The target is a SnoaL-like domain-containing protein from Gammaproteobacteria. Its binding site combines a largely hydrophobic pocket, formed by strands and helices, with a neighbouring loop and the C-terminal tail.

Target sequence: MNTSMLEIIDKQHIQELQNHYSYSIDSGRYDNLDAMFTPNATYNFITGFTDNIEALKQTIREALQPLKTSQHINGNQWAEIEGDFAKAGCYFTVHMHREGLVDGEHFEMGGRYDDELTRTSDGWRFSKRTITILWSDGNRKVRWQDQ

Starting minibinder, 94 residues: MSLDEERKIFRILKEILLKLARFIVNDLDVDSEEFLRYIREARRLARELGANVSNREFRDIMEEVRKIYRKNGGRLSREELVEYIVKYLFDYPI

Here is the predicted structure of the unmutated complex.
Amino acid sequence: MNTSMLEIIDKQHIQELQNHYSYSIDSGRYDNLDAMFTPNATYNFITGFTDNIEALKQTIREALQPLKTSQHINGNQWAEIEGDFAKAGCYFTVHMHREGLVDGEHFEMGGRYDDELTRTSDGWRFSKRTITILWSDGNRKVRWQDQ
Amino acid sequence: MSLDEERKIFRILKEILLKLARFIVNDLDVDSEEFLRYIREARRLARELGANVSNREFRDIMEEVRKIYRKNGGRLSREELVEYIVKYLFDYPI
Repeated sequence: MNTSMLEIIDKQHIQELQNHYSYSIDSGRYDNLDAMFTPNATYNFITGFTDNIEALKQTIREALQPLKTSQHINGNQWAEIEGDFAKAGCYFTVHMHREGLVDGEHFEMGGRYDDELTRTSDGWRFSKRTITILWSDGNRKVRWQDQ
Repeated sequence: MSLDEERKIFRILKEILLKLARFIVNDLDVDSEEFLRYIREARRLARELGANVSNREFRDIMEEVRKIYRKNGGRLSREELVEYIVKYLFDYPI
């Protein structure tokens, strides 16, 4: 298998990982994340970070589980492979729907994931993910947990 | 914008939110020019961080945090109130 084919395979696996993350959290399969991150991985955002996969899963569960639907769509995915390390990224949009809110049942955001990854014996895993929110629109109460 | 740059803006926003929390703790007039000025500045900074929040939405956030303060018997610090405001604005680790 030539070098060009190996790189294509790696890029395909990383793209699938990016998409599987989004599909897993939107489908309530939060334990899927255990296989997507290295043990010391960090997830970074403006208000802080976590280096604990169980804390990350709990935060995501609290945000998304009360919704009727959440839908992340990734786009402009890219990856750059250097041996057993990679950098990758994509844009995303997410639509959130919560029934029963008189001021509007929908909220959406657009943003970007910036990723670092490591090839492990079990495949590629995120070692660092950074989320940046670029815009938001709709009824913010959709996200409020104590309604 | 880099994460470091966003965090600098977020620290400035938190200072404004601390001033807003004082209105809850001290039961100050939320229709005052001072309150409205802080709301406008907080909204501008939140927008730079991806949170497009209307005046009505921000006032709803402040009222919800006031209810939490009263439900807790007035025992929350301004810093703890700011944590609730931030959660309502930005809790997106998804």

All structures and binding outcomes here are computed rather than measured. Each trial makes substitutions in the incumbent, the best binder so far, and is compared with it.

## Trial 1: Leu49

Does p.Leu49Met, in helix 2, leave binding better or worse?

Prediction: Worse, so the incumbent stays. Both side chains rest against target Ile46, but binder Leu3 and Arg7 lose their packing there, and Leu3 also leaves target Phe45. The longer methionine may disturb how helix 1 sits.

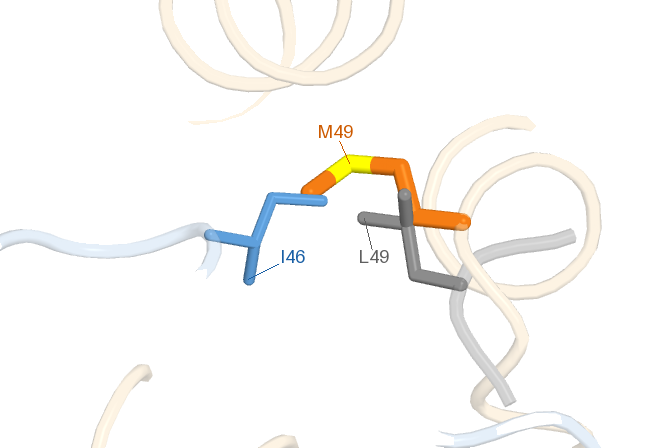
Binder p.Leu49Met beside target Ile46, with the old side chain gray, the new one orange and target residues blue. Only one of the repeated predictions is pictured each time, with dashes for its possible hydrogen bonds; some don't hold up in repeat predictions, and the text doesn't count them.

## Trial 2: Glu6

Does p.Glu6Gln, in helix 1, make the binder stickier?

Prediction: No, about equally sticky, and Glu6 stays. Glutamine lies against target Ile46 as glutamate does, suggesting that this contact needs no charge.

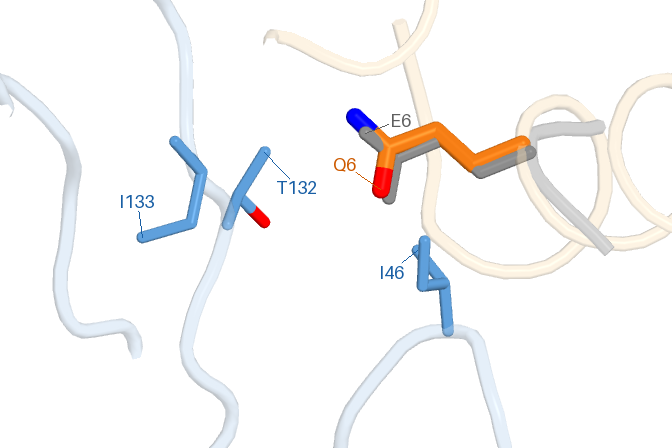
Binder p.Glu6Gln with target Ile46, Thr132 and Ile133.

## Trial 3: Arg7 and Ile94

Are p.Arg7Gln and p.Ile94His together deleterious to binding?

Prediction: Yes, severely, and both are dropped. In the incumbent, Arg7 of helix 1 hydrogen-bonds to the backbone of target Phe45 and Gly48. The binder's terminal Ile94 nestles against target His72 and Met109, its backbone bonding to target Tyr21, Tyr43 and Tyr113.

The variant cannot be placed reliably on the target, so its contacts are unknown. Glutamine's shorter reach or histidine's polarity could be responsible.

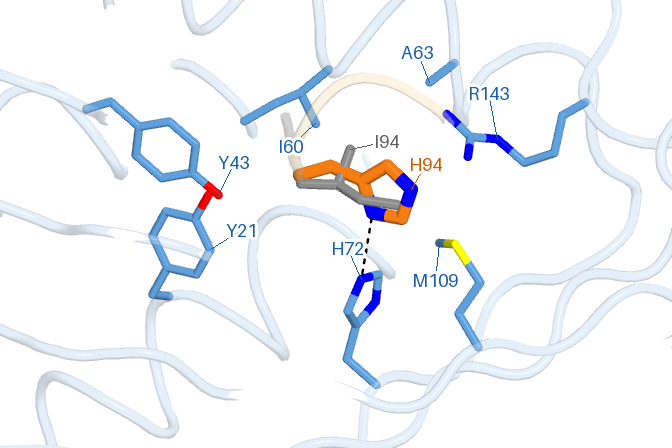
Binder p.Ile94His with target residues including Tyr21, Tyr43, His72 and Met109.

## Trial 4: Glu64

Is binding better or worse with p.Glu64Arg, in helix 3?

Prediction: Better, and this becomes the incumbent. Arginine keeps glutamate's contact with target Trp144 and adds a salt bridge to target Asp146 and a hydrogen bond to its backbone. Binder Tyr88 now engages Asp146 too. A positive side chain probably suits this acidic spot better than a negative one.

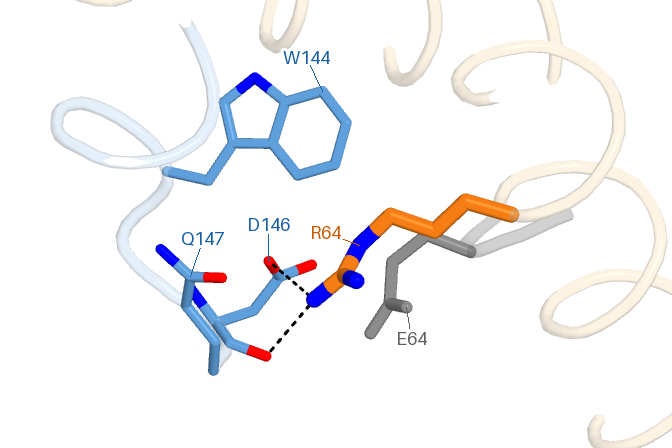
Binder p.Glu64Arg with target Trp144, Asp146 and Gln147.

## Trial 5: Phe10 and Tyr92

Do p.Phe10Leu, in helix 1, and p.Tyr92Ala, in the terminal loop, make the binder stickier?

Prediction: No, less sticky, and neither is kept. Leucine preserves phenylalanine's contacts with target Ile46 and Thr47. Alanine gains a backbone hydrogen bond to target Arg143 but gives up tyrosine's contacts with target Thr59, Ala63 and Gln145. The missing tyrosine is a plausible cause, though this trial cannot separate the substitutions.

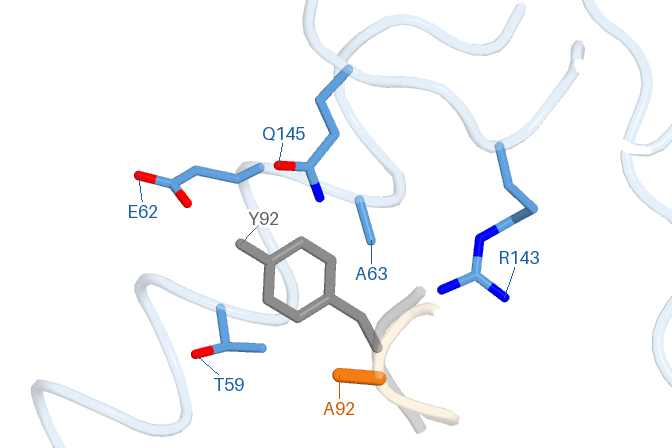
Binder p.Tyr92Ala with target Thr59, Glu62, Ala63, Arg143 and Gln145.

## Trial 6: Asn52 and Pro93

Are the loop substitutions p.Asn52Thr and p.Pro93Tyr deleterious to binding?

Prediction: Yes, deleterious, so the incumbent stands. Tyrosine retains proline's contacts with target Tyr43 and Phe45 and also reaches target Thr50, Leu56 and Thr59. However, hydrogen bonds from the binder's Asn52 side chain and Gly50 backbone to the backbone of target Ser136 disappear. Losing these, or proline's rigidity, may outweigh the extra packing.

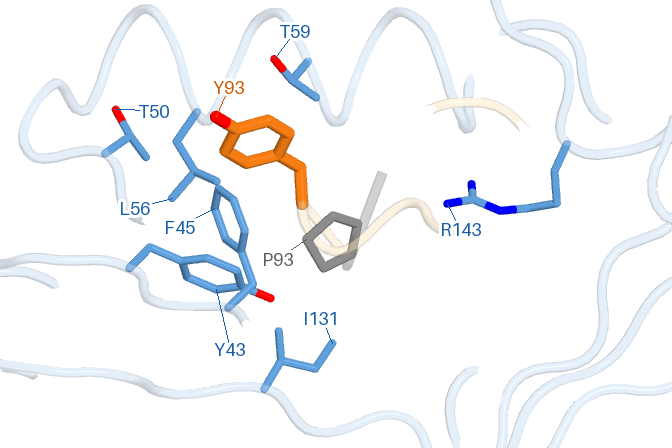
Binder p.Pro93Tyr with target residues including Tyr43, Phe45, Thr50, Leu56 and Thr59.

## Trial 7: Gly50 and Asp91

Do p.Gly50Ala and p.Asp91Gly, both in loops, leave binding better or worse?

Prediction: Better, and both join Arg64 in the incumbent. Alanine adds packing against target Ile133 and Leu134, although some hydrogen bonding to target Ser136 goes. Gly91 only grazes target Arg143, which now bonds to the backbone of binder Phe90 instead of Asp91. Binder Ile94 also gains contact with target Met96. The added methyl group, a more flexible terminal loop, or both may explain the gain.

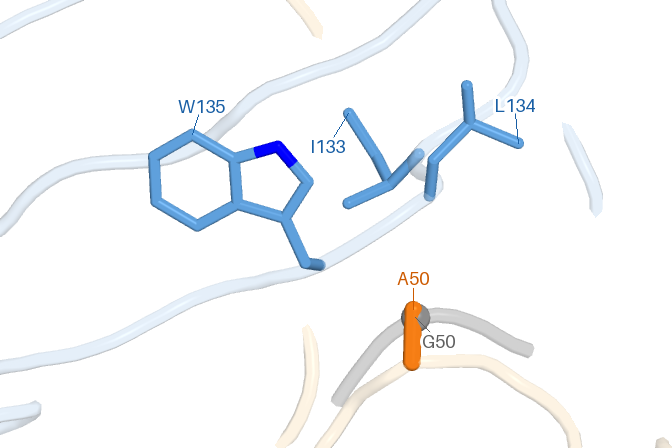
Binder p.Gly50Ala with target Ile133, Leu134 and Trp135.

## Trial 8: Lys87 and Tyr88

Do p.Lys87Arg and p.Tyr88Phe, in helix 4, make the binder stickier?

Prediction: No, about equally sticky, and neither is adopted. Either residue at 87 merely brushes target Gln145. Phenylalanine keeps tyrosine's hold on target Trp144 but loses Asp146, whose backbone bond with binder Arg64 also goes. Those contacts appear dispensable.

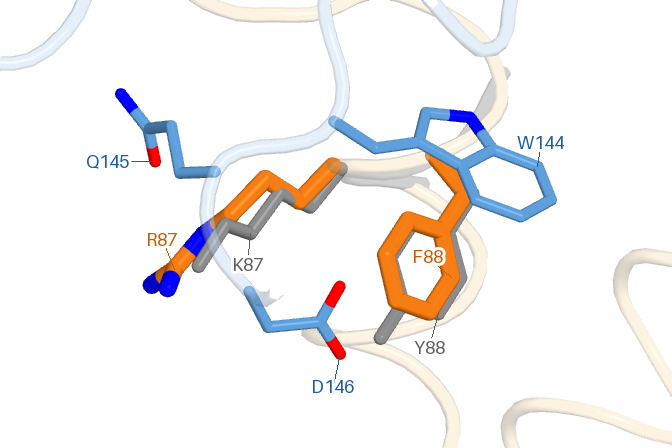
Binder p.Tyr88Phe and p.Lys87Arg with target Trp144, Gln145 and Asp146.

## Trial 9: Ser2

Is p.Ser2Asn, near the N-terminus, deleterious to binding?

Prediction: No, it is neutral, and Ser2 stays. Neither residue touches the target consistently. Binder Asn52 loses its backbone bond to target Arg140 without evident cost.

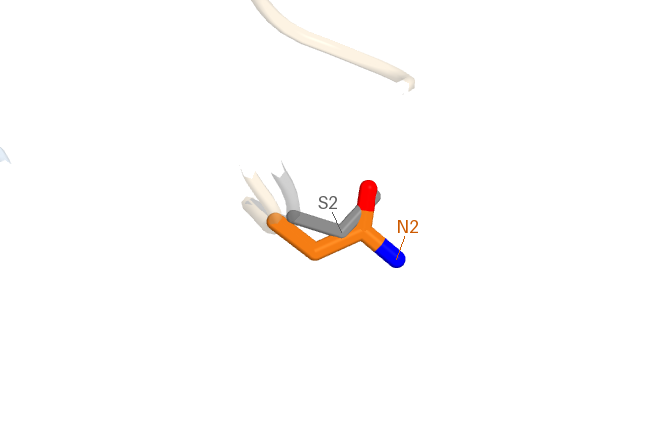
Binder p.Ser2Asn, with no target residue near enough to draw.

## Trial 10: Phe10

Is binding better or worse with p.Phe10Leu alone?

Prediction: Neither; it looks about equal, and Phe10 stays. Both hydrophobic side chains meet target Thr47. This points to p.Tyr92Ala as the harmful change in trial 5, although the incumbent has since changed.

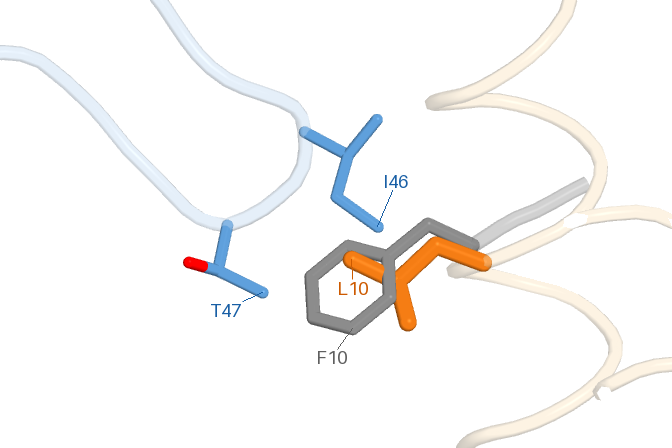
Binder p.Phe10Leu with target Ile46 and Thr47.

## Trial 11: Glu6 and Tyr88

Do p.Glu6Gln and p.Tyr88Leu make the binder stickier?

Prediction: No, about equally sticky, so the incumbent remains. Gln6 maintains contact with target Ile46. Leu88 loses tyrosine's contacts with target Asp146 but keeps both the packing and the backbone bond with target Trp144, which apparently suffice.

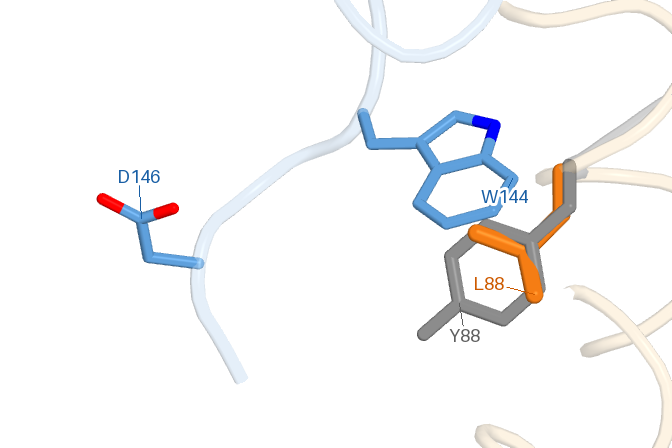
Binder p.Tyr88Leu with target Trp144 and Asp146.

## Trial 12: Tyr88

Is p.Tyr88Leu by itself deleterious to binding?

Prediction: No, it is neutral, and Tyr88 stays. Leucine again holds target Trp144 and releases Asp146. Even binder Arg64's salt bridge to Asp146 goes, so that bridge alone may not explain the gain in trial 4; removing glutamate's negative charge could also matter.

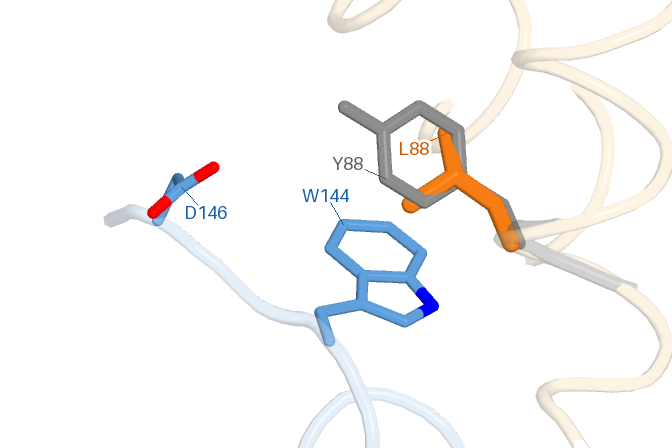
Binder p.Tyr88Leu beside target Trp144 and Asp146.

## Trial 13: Val86

Does p.Val86Gln, in helix 4, leave binding better or worse?

Prediction: Far worse, and Val86 stays. Glutamine still touches target Thr47, but binder Leu3 loses target Phe45, and binder Arg7 loses its packing on target Ile46 and its bond to Gly48. A longer, polar side chain may unsettle the fit of helix 1 against this target loop.

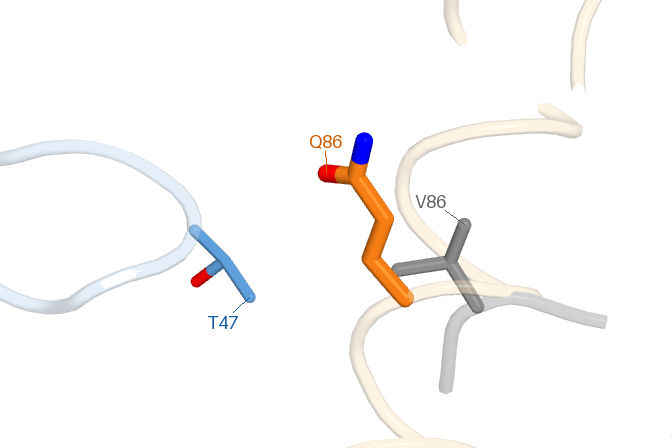
Binder p.Val86Gln with target Thr47.

## Trial 14: Tyr88 and Ile94

Do p.Tyr88Leu and p.Ile94Phe make the binder stickier?

Prediction: No, less sticky, and both are dropped. Leu88 retains target Trp144 and is neutral alone, implicating Phe94. Isoleucine sits among the target's Leu64, His72, Val94 and Met96. Phenylalanine lies instead against target Thr59, Ile60 and Ala63 and loses the backbone bond to target Tyr21. Its ring is probably too bulky for isoleucine's niche.

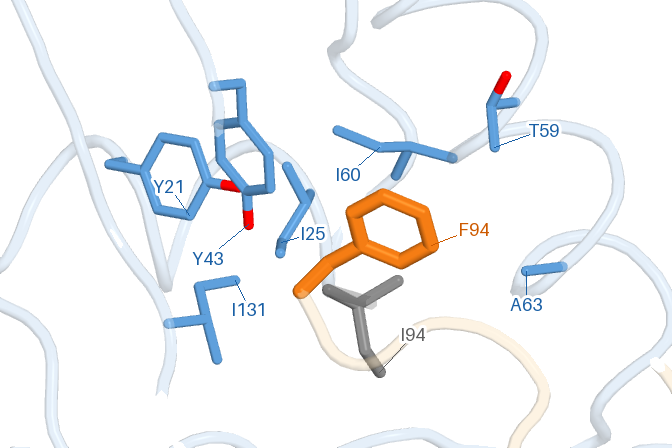
Binder p.Ile94Phe with target residues including Tyr21, Thr59, Ile60 and Ala63.

## Trial 15: Arg56

Is p.Arg56Lys, in helix 3, deleterious to binding?

Prediction: No, it is neutral, and Arg56 stays. Neither positive side chain makes a lasting target contact. Contacts shift around binder Pro93 and Ile94, with no apparent net effect.

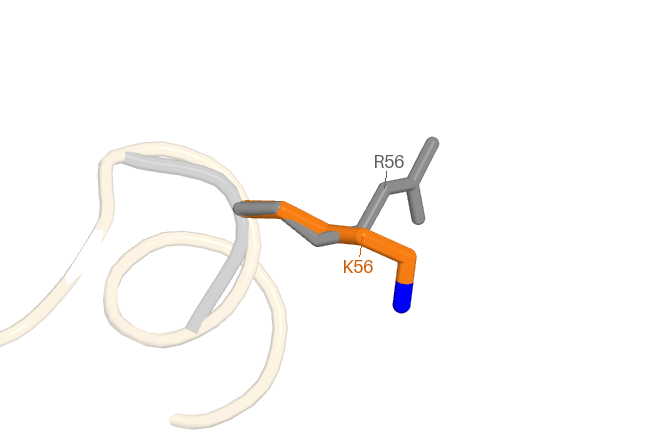
Binder p.Arg56Lys, with no target residue close enough to show.

## What the target wants

The best design carries p.Gly50Ala, p.Glu64Arg and p.Asp91Gly. It is predicted to bind far better than the starting binder, and its interface is modelled with confidence.

Final sequence: MSLDEERKIFRILKEILLKLARFIVNDLDVDSEEFLRYIREARRLARELAANVSNREFRDIMERVRKIYRKNGGRLSREELVEYIVKYLFGYPI

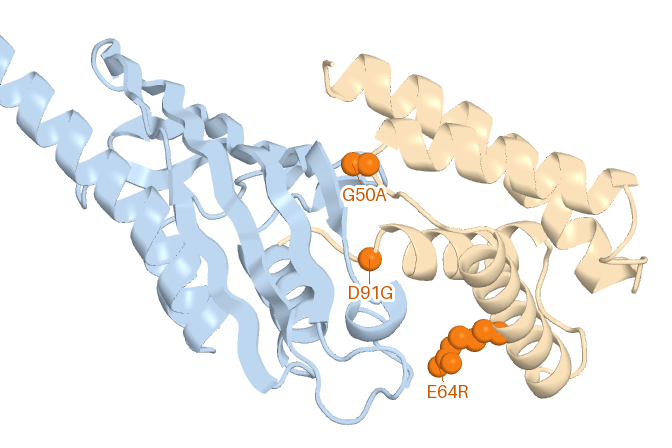
The final complex, with the target pale blue, the binder pale orange and side chains that differ from the start as orange spheres.

Around target Phe45 to Gly48, the predictions favor keeping binder Leu49 and the small, hydrophobic Val86, along with the contacts of Leu3 and Arg7. At the pocket, they favor the binder's terminal Tyr92, Pro93 and Ile94, with a branched aliphatic side chain at the tip. Along the target's tail, they favor arginine over glutamate at binder position 64 and a hydrophobic group at 88 against target Trp144. The small binder residues Ala50 and Gly91 are favored as a pair.

Binder positions 2, 6, 10, 56, 87 and 88 tolerate the alternatives tried. The predictions argue against methionine at 49, glutamine at 86, and probably alanine at 92 and phenylalanine at 94. They also disfavor pairing Gln7 with His94, or Thr52 with Tyr93, without showing which member of each pair is responsible.